Client: Which surface of the target does the binder cover? The target is the cell filamentation protein Fic from Corynebacterium: MTPEQLLLVAREFCAQHKVTVTNFGALVAAASLSTAKMEGIAIHGNRVQAARAMRDLLVAYPALNAHNDAFATVCARVYMEIEDRLSLR
The starting antibody Fv is: VH: QVQLVQSGAEVKKPGASVKVSCKASGYTFTDYYINWVRQATGQGLEWMGGMDPENGKTGYAQKFQGRVTMTTNTAISTAYMELSSLRSEDTAVYYCVREKIFKLGFLYLRAFDPWGQGTLVTVSS VL: QSVLTQPPSASGTPGQRVTISCSGSSSDYFDYGISWYQQLPGTAPKLLIYSDNQRPSGVPDRFSGSKSGTSASLAIGGLQSEDEADYYCAARDLEKAPGQVFGGGTRLTVL

Backbone model:
Amino acid sequence: MTPEQLLLVAREFCAQHKVTVTNFGALVAAASLSTAKMEGIAIHGNRVQAARAMRDLLVAYPALNAHNDAFATVCARVYMEIEDRLSLR
Amino acid sequence: QVQLVQSGAEVKKPGASVKVSCKASGYTFTDYYINWVRQATGQGLEWMGGMDPENGKTGYAQKFQGRVTMTTNTAISTAYMELSSLRSEDTAVYYCVREKIFKLGFLYLRAFDPWGQGTLVTVSS
Amino acid sequence: QSVLTQPPSASGTPGQRVTISCSGSSSDYFDYGISWYQQLPGTAPKLLIYSDNQRPSGVPDRFSGSKSGTSASLAIGGLQSEDEADYYCAARDLEKAPGQVFGGGTRLTVL
Repeated sequence: MTPEQLLLVAREFCAQHKVTVTNFGALVAAASLSTAKMEGIAIHGNRVQAARAMRDLLVAYPALNAHNDAFATVCARVYMEIEDRLSLR
Repeated sequence: QVQLVQSGAEVKKPGASVKVSCKASGYTFTDYYINWVRQATGQGLEWMGGMDPENGKTGYAQKFQGRVTMTTNTAISTAYMELSSLRSEDTAVYYCVREKIFKLGFLYLRAFDPWGQGTLVTVSS
Repeated sequence: QSVLTQPPSASGTPGQRVTISCSGSSSDYFDYGISWYQQLPGTAPKLLIYSDNQRPSGVPDRFSGSKSGTSASLAIGGLQSEDEADYYCAARDLEKAPGQVFGGGTRLTVL
């Protein structure tokens, strides 16, 4: 998931729940974690671990002024939808 | 009315192949994935694989990898599932099913709707 | 063995409320949406519930879904004789292939 994709998710979530982004660094960190082929390690079959890691990051390091647990859940679900489309091969 | 209509029952011998067809109507065929699920008599549901009809990409359950082939003919809105090297354990009802997308904001939620009527494949020696 | 576990049977009388449980081998199965399917005798499965608690158009509101921790539940209120069927929970396959995993099914008998 790219930072641009995550920002779009954040915009829609914020409009729907009437909240604001207070920490854009958390969004960048979560997006970076979700695509972390860190040190060239591709985590095949670990898309669930990546989704969980991104969710846990956004809970611990909030991006919004409220509703961060719900936001983290939505982001993890969007990540899984993106990953499952890419893995249909 | 969205509808999936499958080909008729088949009787096969061990070692043969079977090809089941699934004709879609009432929606744009290439907009939704097609999946195949089987059910042995008195047993539960088992996912076999899925396909994106727009680009022909497939994903098969590991159990069926190497024995199953899923194809489409988009001109007639029809999906096909072929299972080779049949065994008696392959006796089951085979369903095609559309993976419907339910949109909630950016979230695309997926579930199986509708299902075809099923095709009984009997493998007997 | 199924990674989603359901009781093999359930029963109730007309007018009662019945619940059918679904538990997972891992709590992760409940993070990405649980669906419920009804299979009437001799017919194909039909979608009852998607994304934990959402009813598609045409499903009566006496069918409801809920999720709590490591389990999900289908509730059927105002039980009717035509509700006698097999019920399956389903979740996203968390292994390598995209797809669904199904519970073992629950046979509901209306007495």

Consultant: A mostly helical face, where charged residues surround a hydrophobic patch at V48, A51, A76 and M80, plus the tail at L88 and R89. All structures and binding changes here are computed, not measured. H: and L: mark the binder's heavy and light chains, each numbered sequentially; target residues have no prefix. Each round modifies the reference, the best design so far.

Client: How do you rate H:F106→L/L:D31→K/L:G33→N/L:P98→Q?

Consultant: Harmful, most likely, with no reliable pose predicted. In the reference, H:F106 rests against V9 and E12, L:P98 meets the tail, and L:D31 pairs with R55. Lysine there may repel that arginine, though the four changes cannot be separated.

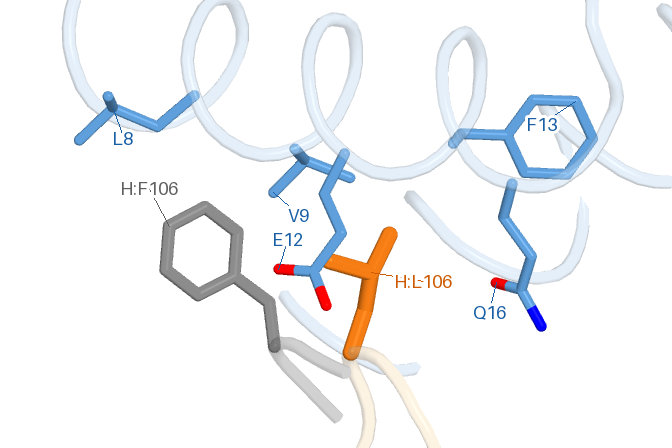
H:F106→L near V9 and E12, overlaid on the earlier pose, with the old side chain gray, the new orange and target residues blue. Throughout, dashed lines are the polar contacts of just the one model drawn; the description keeps to bonds found in a majority of the models.

Client: Is my colleague right that H:Y33→W/L:F30→V/L:Y32→E/L:R92→L binds more poorly than the reference?

Consultant: Yes, by prediction, and its placement is uncertain. L:Y32 covers A51, A76 and M80, an unwelcoming site for glutamate. Leucine also cannot reproduce the salt bridges from L:R92 to E81 and D84.

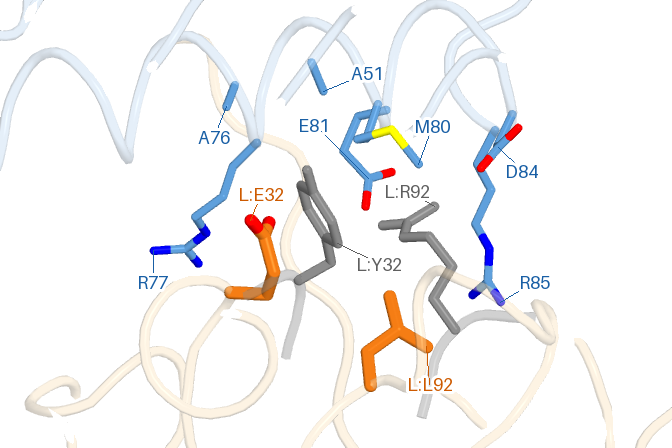
L:Y32→E/L:R92→L beside A76, M80, E81 and D84.

Client: Does H:G105→S/L:E95→L weaken or strengthen binding?

Consultant: Weakens, in the model, leaving no dependable pose. H:G105 only grazes E12, and L:E95 bonds to R47 through a backbone contact. Lost loop flexibility or negative charge might matter, but the contacts don't settle it.

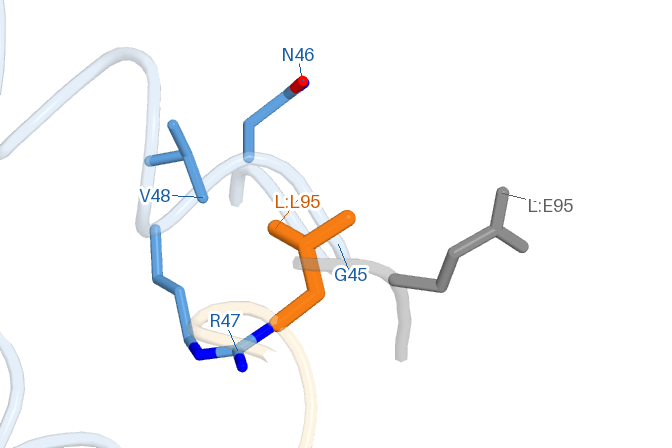
L:E95→L near R47 and V48, overlaid on the earlier pose.

Client: True or false: L:F30→V/L:D93→E would favor binding.

Consultant: False; predicted binding is about the same, so the reference stays. L:F30 gives up only a marginal touch on R77. L:E93 keeps both the charge and the backbone hydrogen bond to R47.

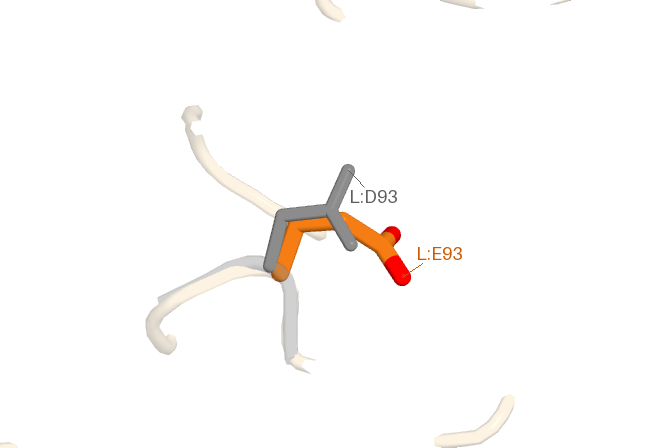
L:D93→E, with no target residue close enough to draw.

Client: Is H:Y108→K/L:R92→V a stronger or weaker binder?

Consultant: Weaker, as modelled, without a settled pose. H:Y108 only skirts E81 and R85. The likelier cost is at L:R92, since short, neutral valine cannot pair with E81 or D84.

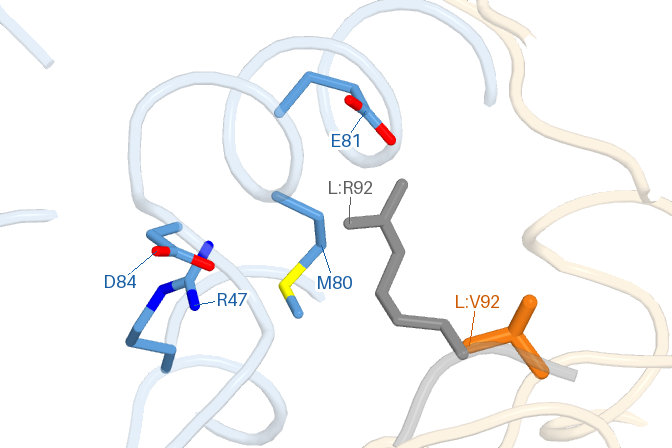
L:R92→V beside M80, E81 and D84.

Client: What is your rating of H:L107→Q/L:R92→H?

Consultant: Probably harmful; no clear pose is predicted. Histidine is shorter than arginine and mostly uncharged, a poor partner for two carboxylates. Glutamine also brings polarity where H:L107 brushes V74 and V78.

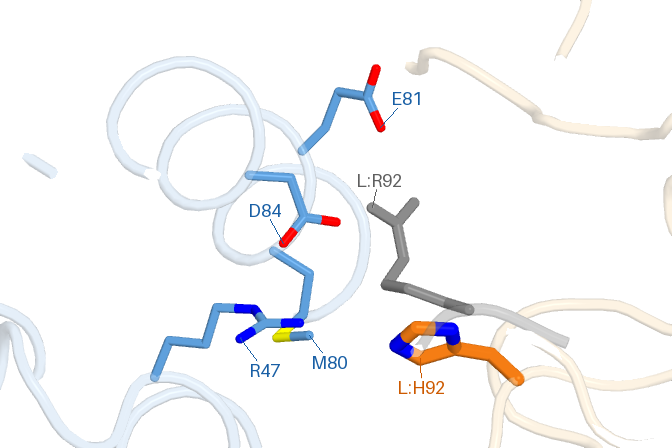
L:R92→H near M80, E81 and D84.

Client: Would a colleague be right to expect poorer binding from H:F106→L/H:R110→Y/L:D28→N/L:D31→T?

Consultant: Yes, that is the prediction, with the pose in doubt. The charges behind three salt bridges disappear: H:R110 to E81, L:D28 to R52 and L:D31 to R55. That could outweigh the smaller side chain at H:106.

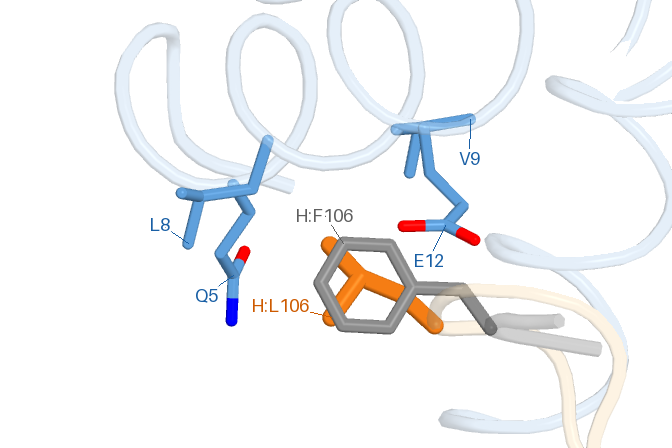
H:F106→L near L8, V9 and E12.

Client: Which way does H:L107→Y/L:R92→Y move binding?

Consultant: It is predicted to weaken, and the binder has no firm placement. Tyrosine could cover M80 but lacks the charge L:R92 offers E81 and D84. A ring at H:107 may also crowd V74 and V78.

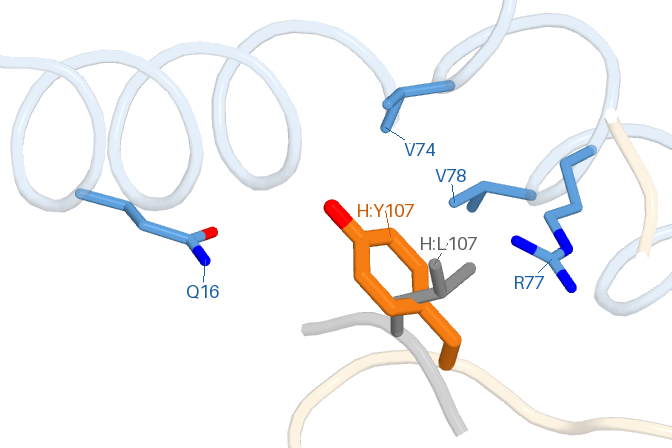
H:L107→Y among V74, R77 and V78.

Client: True or false: L:R92→N/L:P98→Q would help binding.

Consultant: False; it is expected to hurt, and no convincing pose emerges. Asparagine lacks arginine's reach and charge. Replacing L:P98, which lies against D84, S87 and L88, may loosen the same loop.

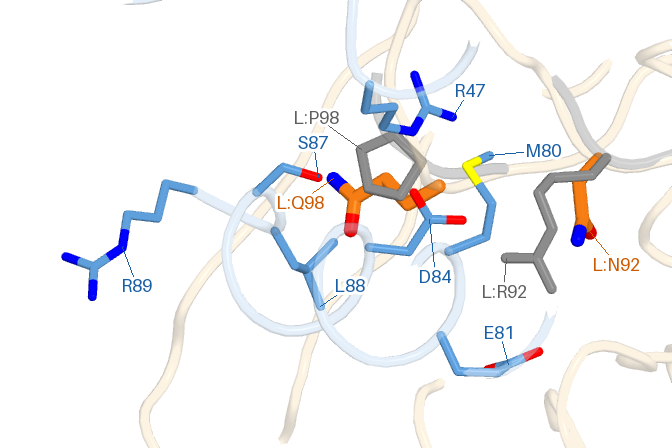
L:R92→N/L:P98→Q near E81, D84 and L88, overlaid on the earlier pose.

Client: Is H:L107→I/L:F30→V/L:Y32→F/L:N53→D stronger or weaker than the reference?

Consultant: Stronger, by prediction, and all four changes enter the reference. H:I107 nestles against V74 and V78, which leucine only brushed. L:F32 gives up R77 but still covers A51, A76 and M80, a nonpolar patch that seems not to need the hydroxyl. L:V30 and L:D53 make little or no contact. Better hydrophobic fit plausibly outweighs some lost packing at E12 and S87 and a new repulsion between H:E99 and E81.

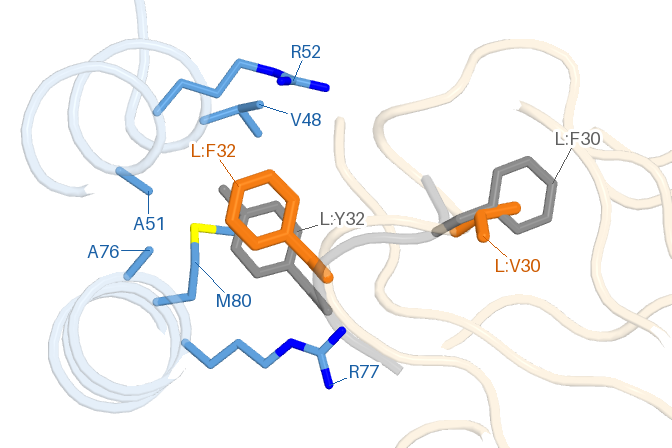
L:Y32→F/L:F30→V near A51, A76, R77 and M80.

Client: How would you rate H:G105→A/H:L109→I?

Consultant: Most likely harmful, the model says. Both positions remain peripheral, so the effect looks indirect. H:R110 loses a salt bridge to D84 and approaches the like-charged R85, while L:D31 loses its backbone bond to R77. Extra packing elsewhere and relief at H:E99 apparently don't compensate.

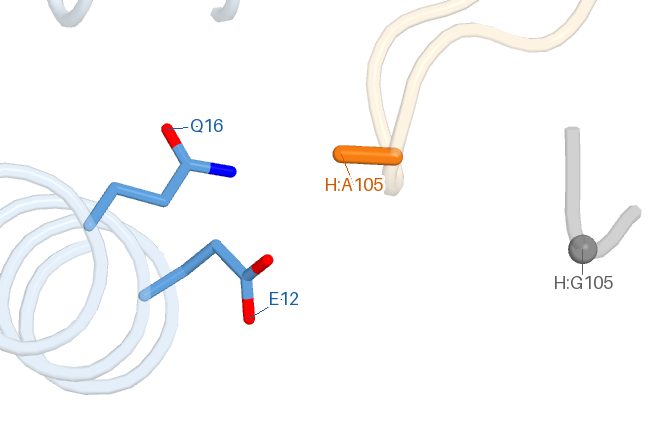
H:G105→A near E12 and Q16, with the old binder overlaid on the new pose.

Client: Does H:G59→F/L:L94→Q bind more poorly, as my colleague thinks?

Consultant: The prediction agrees. L:Q94 retains leucine's contact with V48 but not its backbone bond to R47. H:F59 finds no steady partner where glycine grazed L88, and neighboring H:T58 loses its backbone pairing with R89, perhaps because the ring disturbs that segment.

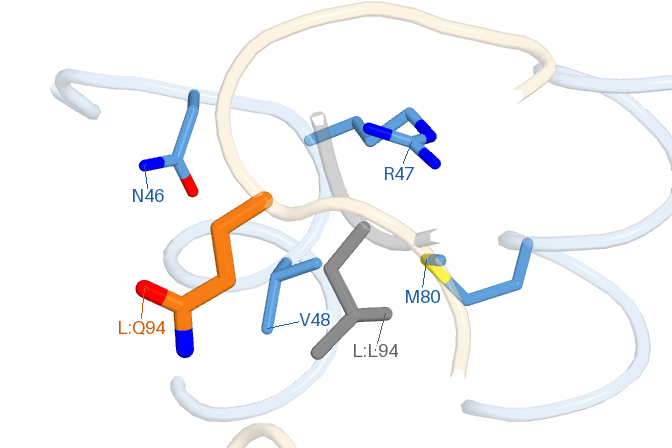
L:L94→Q beside R47, V48 and M80.

Client: Does H:G50→A/L:L94→D strengthen or weaken binding?

Consultant: Weakens, as computed. H:A50 gains only a faint touch on L88. L:D94 loses both the V48 packing and the R47 backbone bond, suggesting that leucine's nonpolar bulk suits this spot better than a carboxylate, despite the nearby arginine.

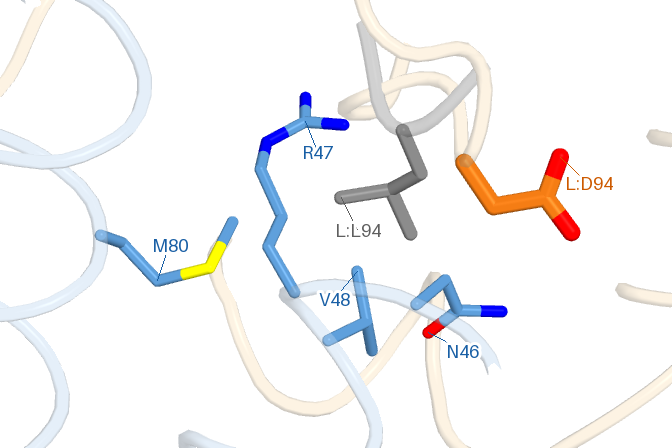
L:L94→D beside N46, R47 and V48.

Client: True or false: L:S51→R/L:D52→S would favor binding.

Consultant: False; predicted binding is far worse, with no trustworthy pose. The pair removes the acid that bridges to R77 and adds a positive charge beside it, probably turning attraction into repulsion.

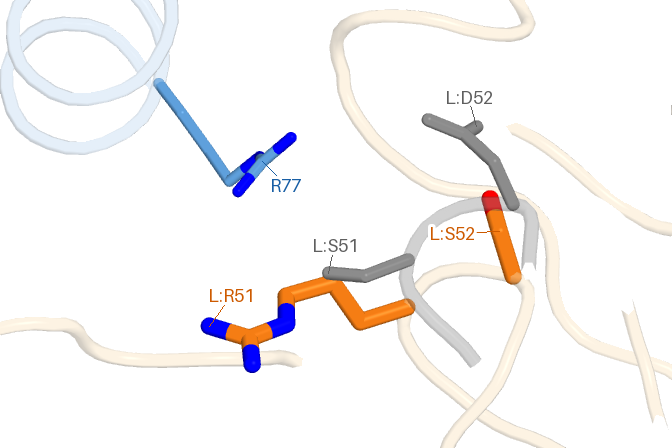
L:S51→R/L:D52→S beside R77.

Client: Stronger or weaker with H:D52→M/L:R92→L?

Consultant: Much weaker in the model, and the pose is unresolved. H:D52 merely brushes L88, whereas L:R92 bridges E81 and D84. Every replacement of L:R92 has fared badly, which implicates its charge, although each came with other changes.

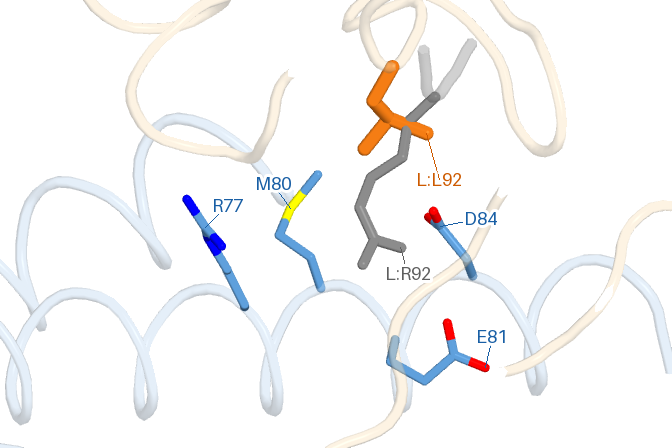
L:R92→L near M80, E81 and D84.

Client: What rating does H:E99→G/H:L109→G get?

Consultant: Beneficial, most likely; the prediction makes it the reference. The repulsion between H:E99 and E81 goes, and H:L109 had little contact to lose. Neither glycine steadily touches the target, but H:D52 and H:E54 now form salt bridges with R85. Shedding side chains may let the heavy chain settle differently.

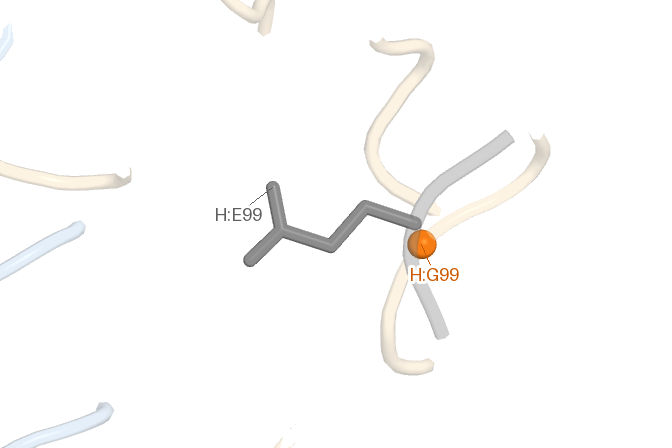
H:E99→G, with no target residue close enough to draw.

Client: My colleague asks whether H:F102→L/L:K96→E binds more poorly. Does it?

Consultant: No, it is predicted to bind more strongly, and both changes are kept. H:L102 lies against R85 as phenylalanine did and adds a backbone hydrogen bond. L:E96, like the lysine, only skims R47, but its charge may suit that arginine better. Either could contribute.

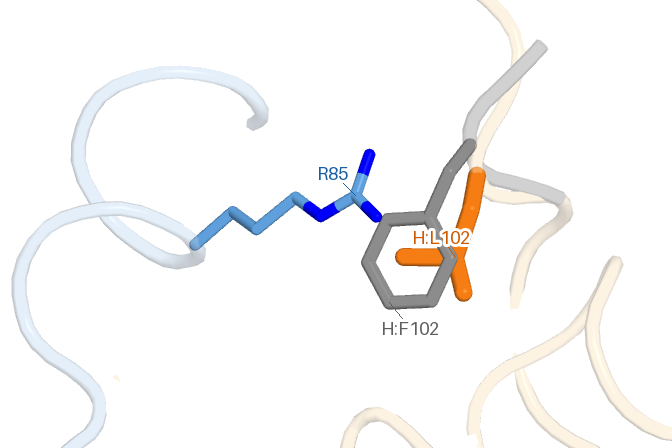
H:F102→L against R85.

Client: Does L:A97→E/L:P98→R weaken or strengthen binding?

Consultant: Weakens it greatly, by prediction, leaving no credible pose. L:A97 sits near R47, D84 and S87, so glutamate might repel D84. Arginine replaces a rigid proline that rests against hydrophobic L88.

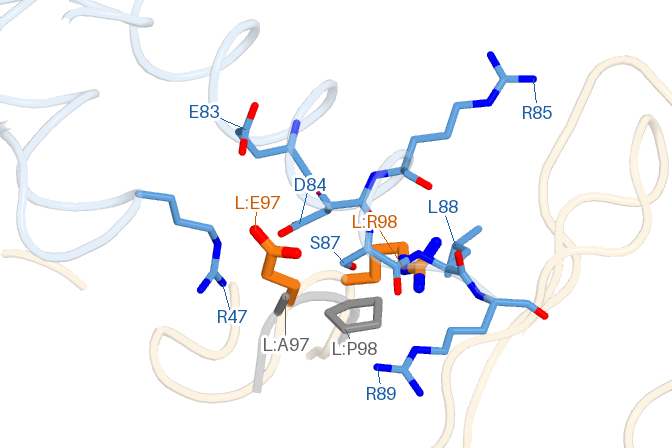
L:A97→E/L:P98→R near D84, S87 and L88, overlaid on the earlier pose.

Client: Which design is best overall?

Consultant: The one carrying H:E99→G/H:F102→L/H:L107→I/H:L109→G/L:F30→V/L:Y32→F/L:N53→D/L:K96→E. It has a confidently modelled interface and far better predicted binding than the start: VH: QVQLVQSGAEVKKPGASVKVSCKASGYTFTDYYINWVRQATGQGLEWMGGMDPENGKTGYAQKFQGRVTMTTNTAISTAYMELSSLRSEDTAVYYCVRGKILKLGFIYGRAFDPWGQGTLVTVSS VL: QSVLTQPPSASGTPGQRVTISCSGSSSDYVDFGISWYQQLPGTAPKLLIYSDDQRPSGVPDRFSGSKSGTSASLAIGGLQSEDEADYYCAARDLEEAPGQVFGGGTRLTVL

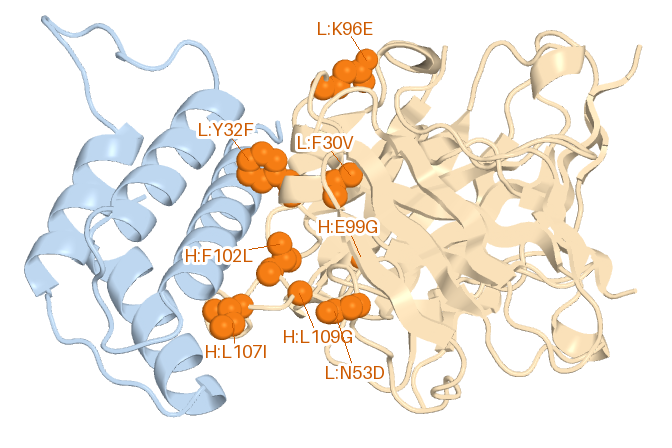
The final complex, target pale blue and binder pale orange, with side chains that differ from the start as orange spheres.

Client: What does this target want from a binder?

Consultant: The predictions favor matched charges around close hydrophobic packing, though the evidence comes from grouped changes. E81 and D84 want arginine at L:92, with H:K100 also meeting E81. The target's arginines want acids: L:D28 and L:D31 for R52 and R55, L:D52 for R77, and H:D52 and H:E54 for R85.

The nonpolar surfaces favor phenylalanine at L:32 over A51, A76 and M80, leucine at L:94 against V48, isoleucine at H:107 against V74, and proline at L:98 against L88. Leucine at H:102 suits R85, and glycines at H:99 and H:109 appear to give useful room.

Avoid adding acid near E81 or positive charge near R77, putting charged or polar side chains on the hydrophobic contacts, and disturbing the backbone bonds to R47 and R89.